Side-chain requirements of a minibinder against dCTP deaminase

This site on a eukaryotic dCTP deaminase poses a problem of mixed chemistry. Aromatic and methionine side chains lie on the target's strands beside a histidine and a glutamate, with arginines and accessible backbone groups nearby. A binder must cover the nonpolar surface without leaving buried polar groups unpaired.

Target sequence: MSVLSRDEILKSLASGEIKITPGYEEKSIGAASIDLTLSNEFRVFKKRDNNDTIIVSESINYQDFSDFSLLKEGERFILEPGHMCLGITEETIELSPKLCGLLEGRSRFARMGLFVHISAGFMNPGIKNRQVLEIFNASSNRLELVPGTKICQFVFMELKGTAVYHGRFENNKL

Starting sequence of the 79-residue minibinder: DNQEMAAVFKNIAKIFQQKADEETNPEFKRGYEGYAKQFKEFAQRLANAKSDEEGDAIFAEANAVLRPAMHFMMFVMMQ

A model of the two together, with the target as the first chain:
Amino acid sequence: MSVLSRDEILKSLASGEIKITPGYEEKSIGAASIDLTLSNEFRVFKKRDNNDTIIVSESINYQDFSDFSLLKEGERFILEPGHMCLGITEETIELSPKLCGLLEGRSRFARMGLFVHISAGFMNPGIKNRQVLEIFNASSNRLELVPGTKICQFVFMELKGTAVYHGRFENNKL
Amino acid sequence: DNQEMAAVFKNIAKIFQQKADEETNPEFKRGYEGYAKQFKEFAQRLANAKSDEEGDAIFAEANAVLRPAMHFMMFVMMQ
Repeated sequence: MSVLSRDEILKSLASGEIKITPGYEEKSIGAASIDLTLSNEFRVFKKRDNNDTIIVSESINYQDFSDFSLLKEGERFILEPGHMCLGITEETIELSPKLCGLLEGRSRFARMGLFVHISAGFMNPGIKNRQVLEIFNASSNRLELVPGTKICQFVFMELKGTAVYHGRFENNKL
Repeated sequence: DNQEMAAVFKNIAKIFQQKADEETNPEFKRGYEGYAKQFKEFAQRLANAKSDEEGDAIFAEANAVLRPAMHFMMFVMMQ
């Protein structure tokens, strides 16, 4: 597998082998990646009730244990020290059958104590989805998460051959 | 720098130890304590790293452990 350089990413965007909705800025394309944007959609985990027992199985859904929060324009999400939340990228990434990818948090934020992880970092060929983000404030400070921040980066890779994968998390929602 | 990275993971270790101290389920408590110990060791290794390259390698290793640690914390919060 070969990692796409900036020029190859641009060619793939022009050809439609990569589609990004609602769009992208060329300055967000680095030497071998594209930065993706934190949306205004978040989930906050509910306080655990000591009397409840929860069975961990394939049917467990984080939505049952978290509250959705949609920020209005100009609002910020406050993440207290030591707390986690879920976010989601603004961009929907669609890949041709020739391409796959990796999604990574940015080390700049991690070095400041804000860790952004993706549950499934590998992006299968043929996907069309937004990316759910697992966000942890490891600092001693209250952090304000700002929708529109370039929060993670996507690395595109050329598949030897072609494939299309239809996973259970296609078209991710928060 | 390596000292700043060490401080980040020292604080992560502190967070996980605090969650262990608050936890009443013995299995979850042991999980938190295990992660706290690992992050404390990573912080010490980062503080003692002798080059930027060594520090970057240790940071990458520590970050890889943080991913399952965050999943563990998320599972506990959902219980």

All structures and outcomes described here come from prediction, and no binding has been measured. The binder meets the target mainly through helices 1 and 3. Each variant is built from and compared with the reference, the best design so far, and its mutations are carried forward only where stated. Mutated residues always belong to the binder.

(1) F28L and M70G are introduced together. Phe28, in helix 2, grazes target Arg48, while Met70, in helix 3, lies against target Met84, His117, Glu134 and Phe136. The variant ranks far lower. No reliable pose is obtained, so new contacts cannot be described. Glycine probably leaves a cavity and destabilizes the helix, although its effect cannot be separated from that of F28L.

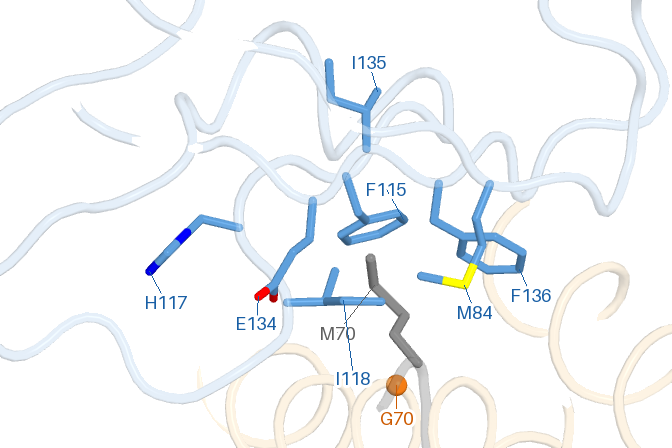
M70G near target Met84, His117, Glu134 and Phe136, with the old side chain in gray, the new in orange and target residues in blue. Throughout, dashed lines are the polar contacts of just the one model drawn; the discussion ignores those that don't recur across predictions.

(2) M70Q alone puts an amide in place of the thioether that meets target Met84, His117, Glu134 and Phe136. Predicted binding is reduced. Gln70 hydrogen-bonds to His117 and still touches Phe136, but loses Met84 and Glu134. The new bond apparently does not repay the lost packing and the cost of burying a polar group.

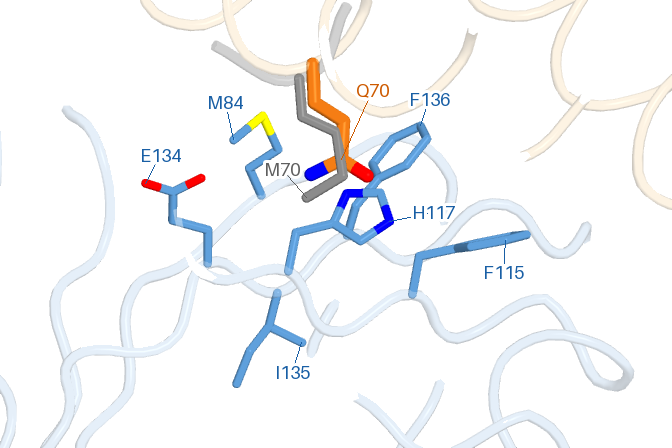
M70Q among target Met84, His117, Glu134 and Phe136.

(3) R67K and M77A both alter helix 3. Arg67 rests on target His117 and hydrogen-bonds to the backbone of Ile118 and Ser119, while Met77 covers target Phe45 and Met84. Predicted binding is essentially unchanged. Lys67 preserves both backbone bonds, and Ala77 touches only Phe45. Either cationic donor seems to serve at 67, and bulk at 77 appears dispensable.

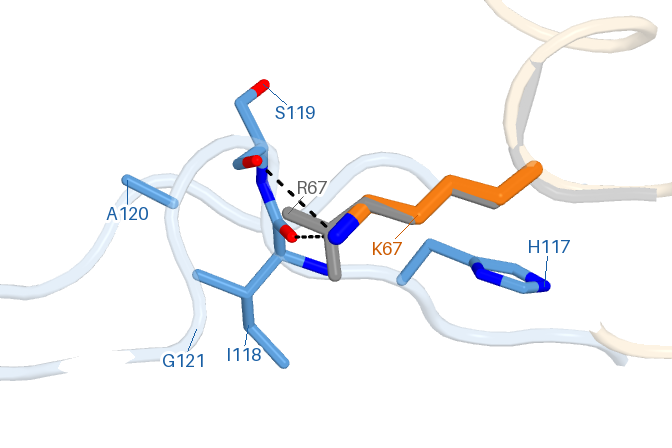
R67K beside target His117, Ile118 and Ser119.

(4) M70I places a branched hydrocarbon where methionine contacts target Met84, His117, Glu134 and Phe136. This mutation is expected to reduce affinity. Ile70 no longer reaches Glu134, and binder Leu66 loses target Phe136. Hydrophobicity alone therefore seems insufficient, and the length and flexibility of methionine probably matter as well.

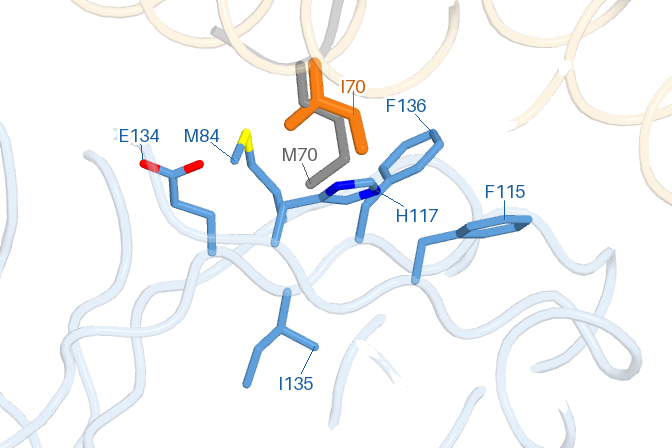
M70I with target Met84, His117, Glu134 and Phe136.

(5) F28Y adds a hydroxyl to the ring that skims target Arg48, and M70Q again replaces the methionine lying on target Met84, His117, Glu134 and Phe136. The pair ranks worse. Tyr28 finds no persistent partner, Gln70 touches Met84 and Phe136 while bonding to His117, and binder Phe16 loses Phe136. Given variant 2, glutamine could account for the decline by itself.

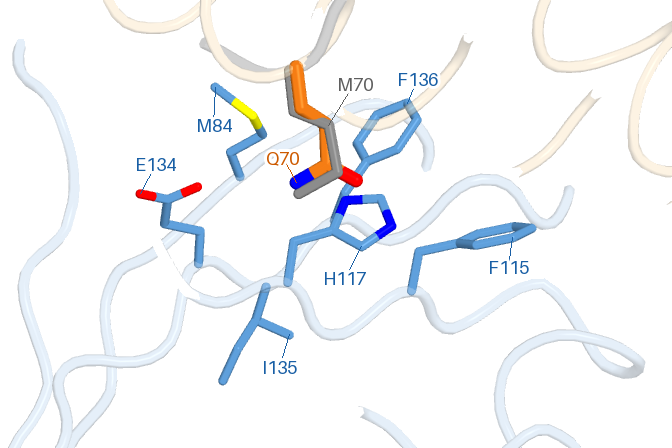
M70Q facing target Met84, His117 and Phe136.

(6) I12A trims a helix 1 residue that contacts target Phe115 and Ala138, and Q79N shortens the terminal residue lying against target Arg48. Predicted binding is improved, and this variant becomes the reference. Ala12 only brushes Ala138, as Asn79 does target Arg48 and Ile54. Binder Val8 gains target Gly113, while binder Asn11 settles against target Ser139 and Ser140, giving up its hydrogen bond to the latter. A smaller residue may let helix 1 sit closer, but neither mutation is tested alone.

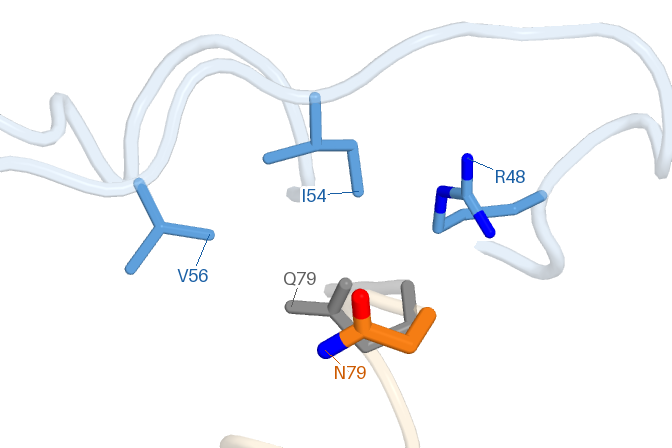
Q79N near target Arg48, Ile54 and Val56.

(7) L66V shortens a helix 3 side chain that spans target Phe115 and Phe136. The variant ranks higher and is carried forward. Val66 retains only Phe115, so the contacts do not explain the gain. Leucine may fit awkwardly against the two rings.

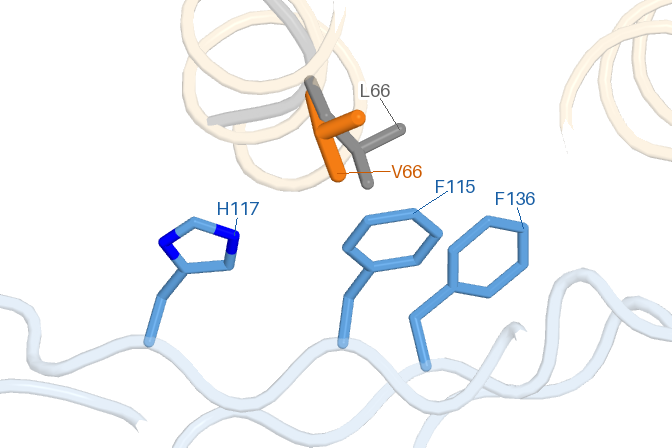
L66V beside target Phe115, His117 and Phe136.

(8) N63W and M74Y bring aromatic rings into helix 3. Asn63 lightly touches target Ala110 and Phe115, whereas Met74 sits against target Phe45, Met84 and Glu134. Predicted affinity is much lower. Trp63 engages Ala110 and Phe115, and binder Met70 gains Phe115, but Tyr74 keeps only Phe45 and Met84. Hydrogen bonds from binder Arg67 to target Ile118 and from binder His71 to Glu134 disappear, as does the contact of binder Phe75 with target Val56. One or both rings probably displace the helix.

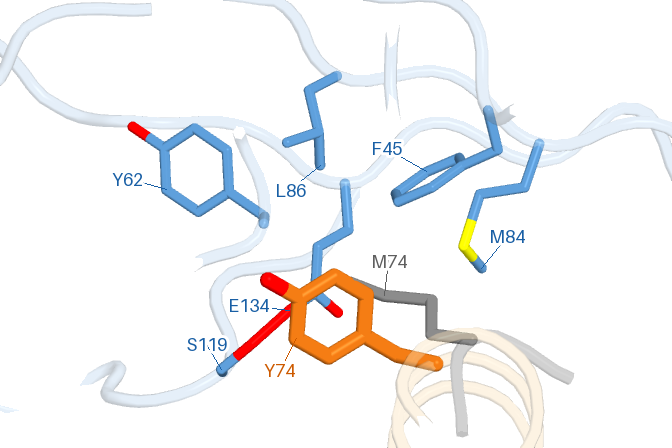
M74Y among target Phe45, Tyr62, Met84 and Glu134.

(9) H71N replaces a hydrogen-bond partner of target Glu134, and M73Y changes a helix 3 residue resting on target Met84 and Phe136. The result ranks lower. Tyr73 keeps both contacts and bonds to the backbone of target Gly82, but Asn71 makes only glancing contacts, and binder Arg67 loses its bond to target Ile118. The cause may be the lost polar interactions, a shift imposed by the larger ring, or both.

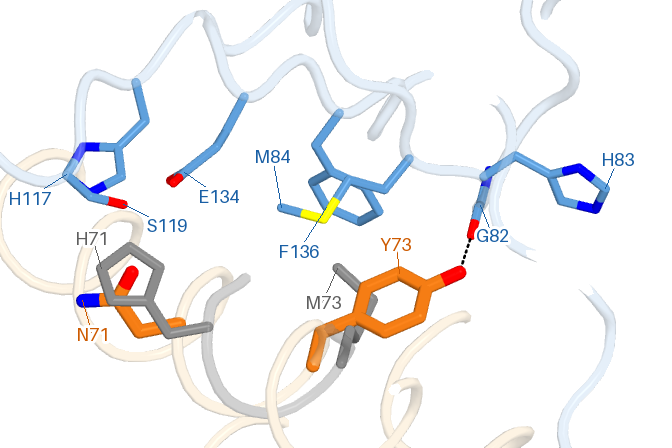
M73Y and H71N with target Gly82, Met84, Glu134 and Phe136.

(10) M73L and M78I exchange two methionines for branched residues. Met73 contacts target Met84 and Phe136, and Met78, at the end of helix 3, contacts target Phe65. Together the mutations reduce predicted binding. Both new residues keep these partners, and Ile78 adds target Ile60. The contacts offer no explanation, though β-branched isoleucine generally suits a helix less well than methionine.

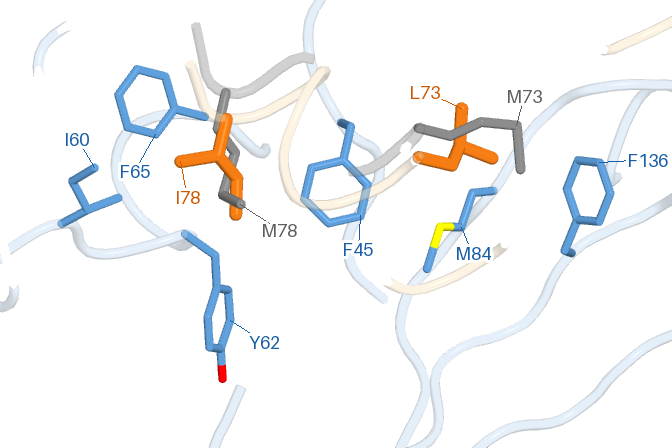
M78I and M73L near target Ile60, Phe65, Met84 and Phe136.

(11) N63D puts a charge where asparagine grazes target Ala110 and Phe115, and V66M lengthens the residue resting on Phe115. Predicted affinity is higher, and both mutations enter the reference. Asp63 remains marginal to the interface, while Met66 reaches both Phe115 and target Phe136. A flexible, unbranched chain plausibly bridges the rings without strain, although a contribution from aspartate cannot be excluded.

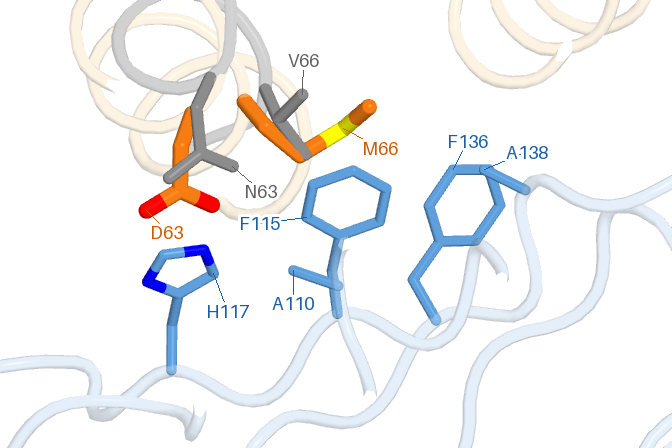
V66M and N63D beside target Ala110, Phe115, His117 and Phe136.

(12) H71S and M73V shrink two side chains. His71 touches target Ser119 and bonds to Glu134, and Met73 covers target Met84 and Phe136. This variant ranks worse. Ser71 scarcely reaches target His117, and Val73 keeps only Met84. Binder Ile15 and Met66 also lose Phe136, although binder Lys19 gains packing against target Gly82. Uncovering Phe136 is a likely cost.

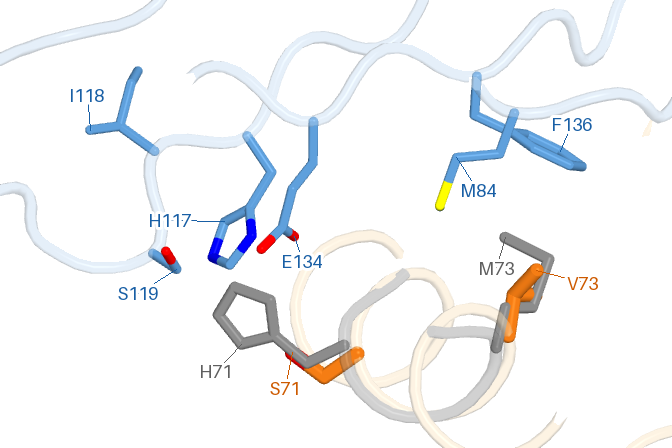
M73V and H71S with target Met84, His117, Glu134 and Phe136.

(13) R67K, now alone, replaces the arginine that lies on target His117 and bonds to the Ile118 backbone. The ranking is about the same, so the reference stands. Lysine reproduces both interactions, suggesting that hydrogen-bond donation here does not require a guanidinium group.

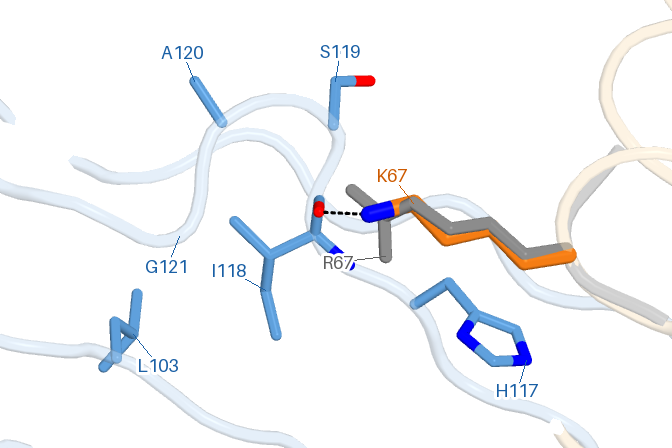
R67K near target His117, Ile118 and Ser119.

(14) H71R changes the partner of target Ser119 and Glu134, and M73L that of target Met84 and Phe136. Predicted affinity is little changed. Arg71 forms a salt bridge with Glu134 and bonds to the Ser119 backbone, and Leu73 keeps both contacts. However, binder Ile15 loses Phe136 and binder Phe75 loses target Val56, so gains and losses may cancel. The apparent tolerance of leucine points tentatively to M78I as the liability in variant 10.

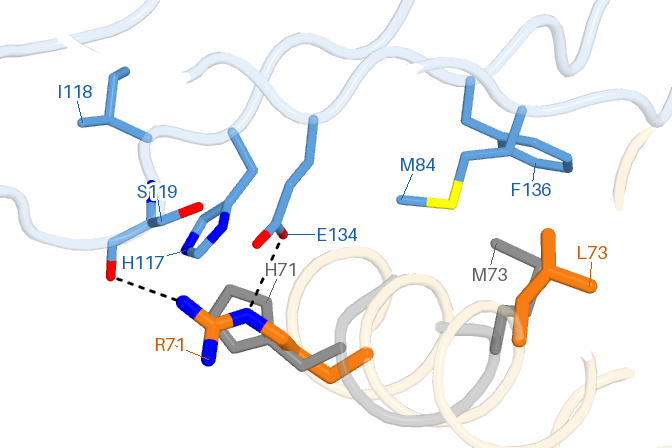
H71R and M73L among target Met84, Ser119, Glu134 and Phe136.

(15) H71T removes the imidazole that meets target Ser119 and Glu134, while M77W enlarges the residue on target Phe45 and Met84. The variant ranks roughly level with the reference. Thr71 has no stable target contact, and Trp77 lies on Phe45 and target Lys46. Binder Phe75 and Asn79 lose target Val56 and Ile54, respectively. Either the bond to Glu134 contributes little or tryptophan compensates for its loss.

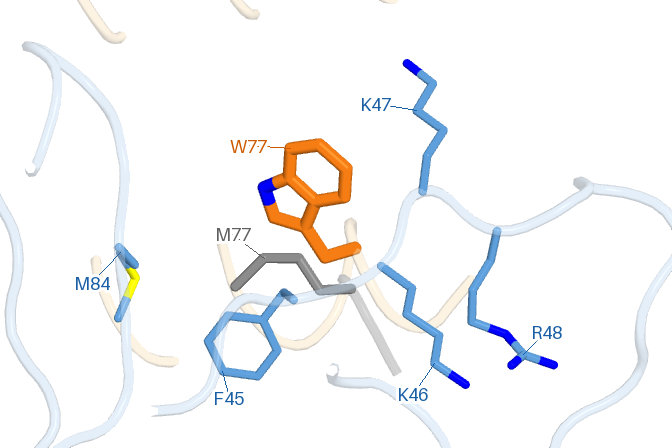
M77W beside target Phe45, Lys46 and Met84.

(16) M66L restores leucine where methionine bridges target Phe115 and Phe136. Predicted binding is reduced. Leu66 touches the same two rings, and binder Asp63 even gains a hydrogen bond to target His117. Since valine also outranks leucine in variant 7, the drawback is probably leucine's particular shape rather than its size.

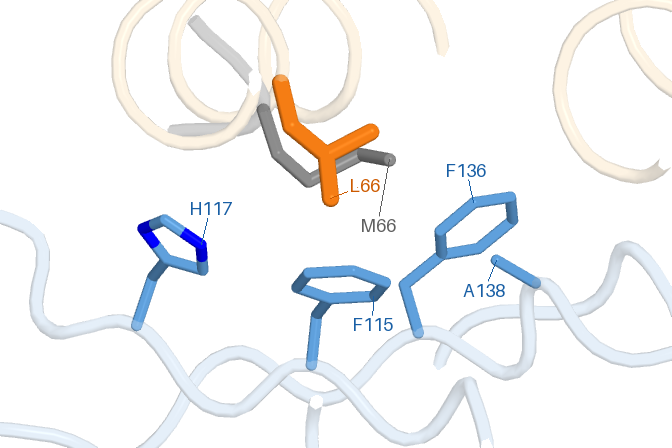
M66L with target Phe115, His117 and Phe136.

(17) D56E lengthens the helix 3 carboxylate that forms a salt bridge with target Arg111. No appreciable change in affinity is predicted, and the mutation is not retained. Glu56 keeps the bridge, while binder Phe75 loses target Val56. The flexible arginine presumably accommodates either length.

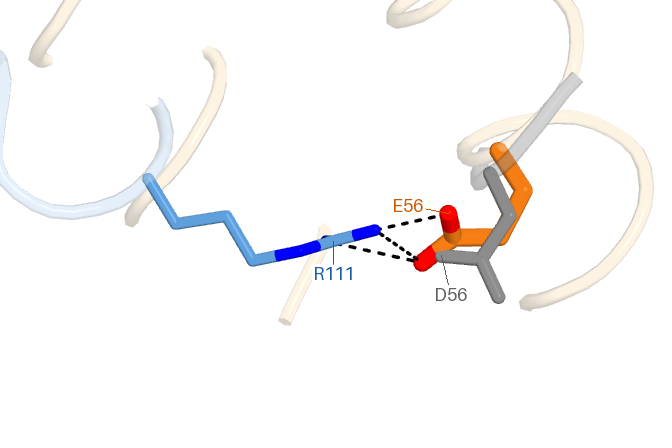
D56E opposite target Arg111.

The best design overall is variant 11, which differs from the start by I12A, N63D, L66M and Q79N. It ranks far higher than the starting design, and its interface is predicted with confidence.

Final sequence: DNQEMAAVFKNAAKIFQQKADEETNPEFKRGYEGYAKQFKEFAQRLANAKSDEEGDAIFAEADAVMRPAMHFMMFVMMN

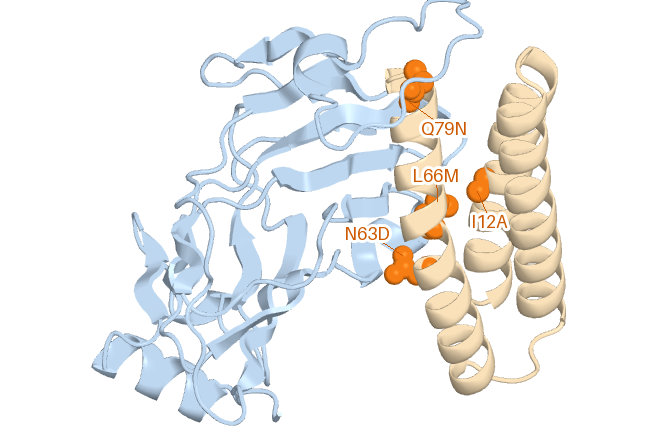
The final complex, with the target in pale blue, the binder in pale orange and side chains that differ from the start as orange spheres.

The predictions favor a binder that lays flexible nonpolar side chains across target Phe45, Met84, Phe115 and Phe136. Binder positions 66, 70, 73 and 74 form this core, all as methionine. Methionine is preferred to leucine at 66 and to glutamine or isoleucine at 70, whereas the evidence at 73, 74 and 78 comes only from paired mutations. Helix 1 completes the cover through Val8, Phe9, Ile15 and Phe16, with a small residue at 12 favored in combination with Asn79.

Around this core, the modelled polar contacts are more permissive. Either acid at binder position 56 pairs with target Arg111, and arginine or lysine at 67 satisfies the target backbone. Positions 71 and 77 accept quite different residues in some pairings. The predictions argue against glycine at 70, large aromatic rings at 63 and 74 together, and the tested pairs containing Tyr73, Val73 or Ile78. They reward a well-fitting nonpolar core more consistently than an added hydrogen bond or salt bridge.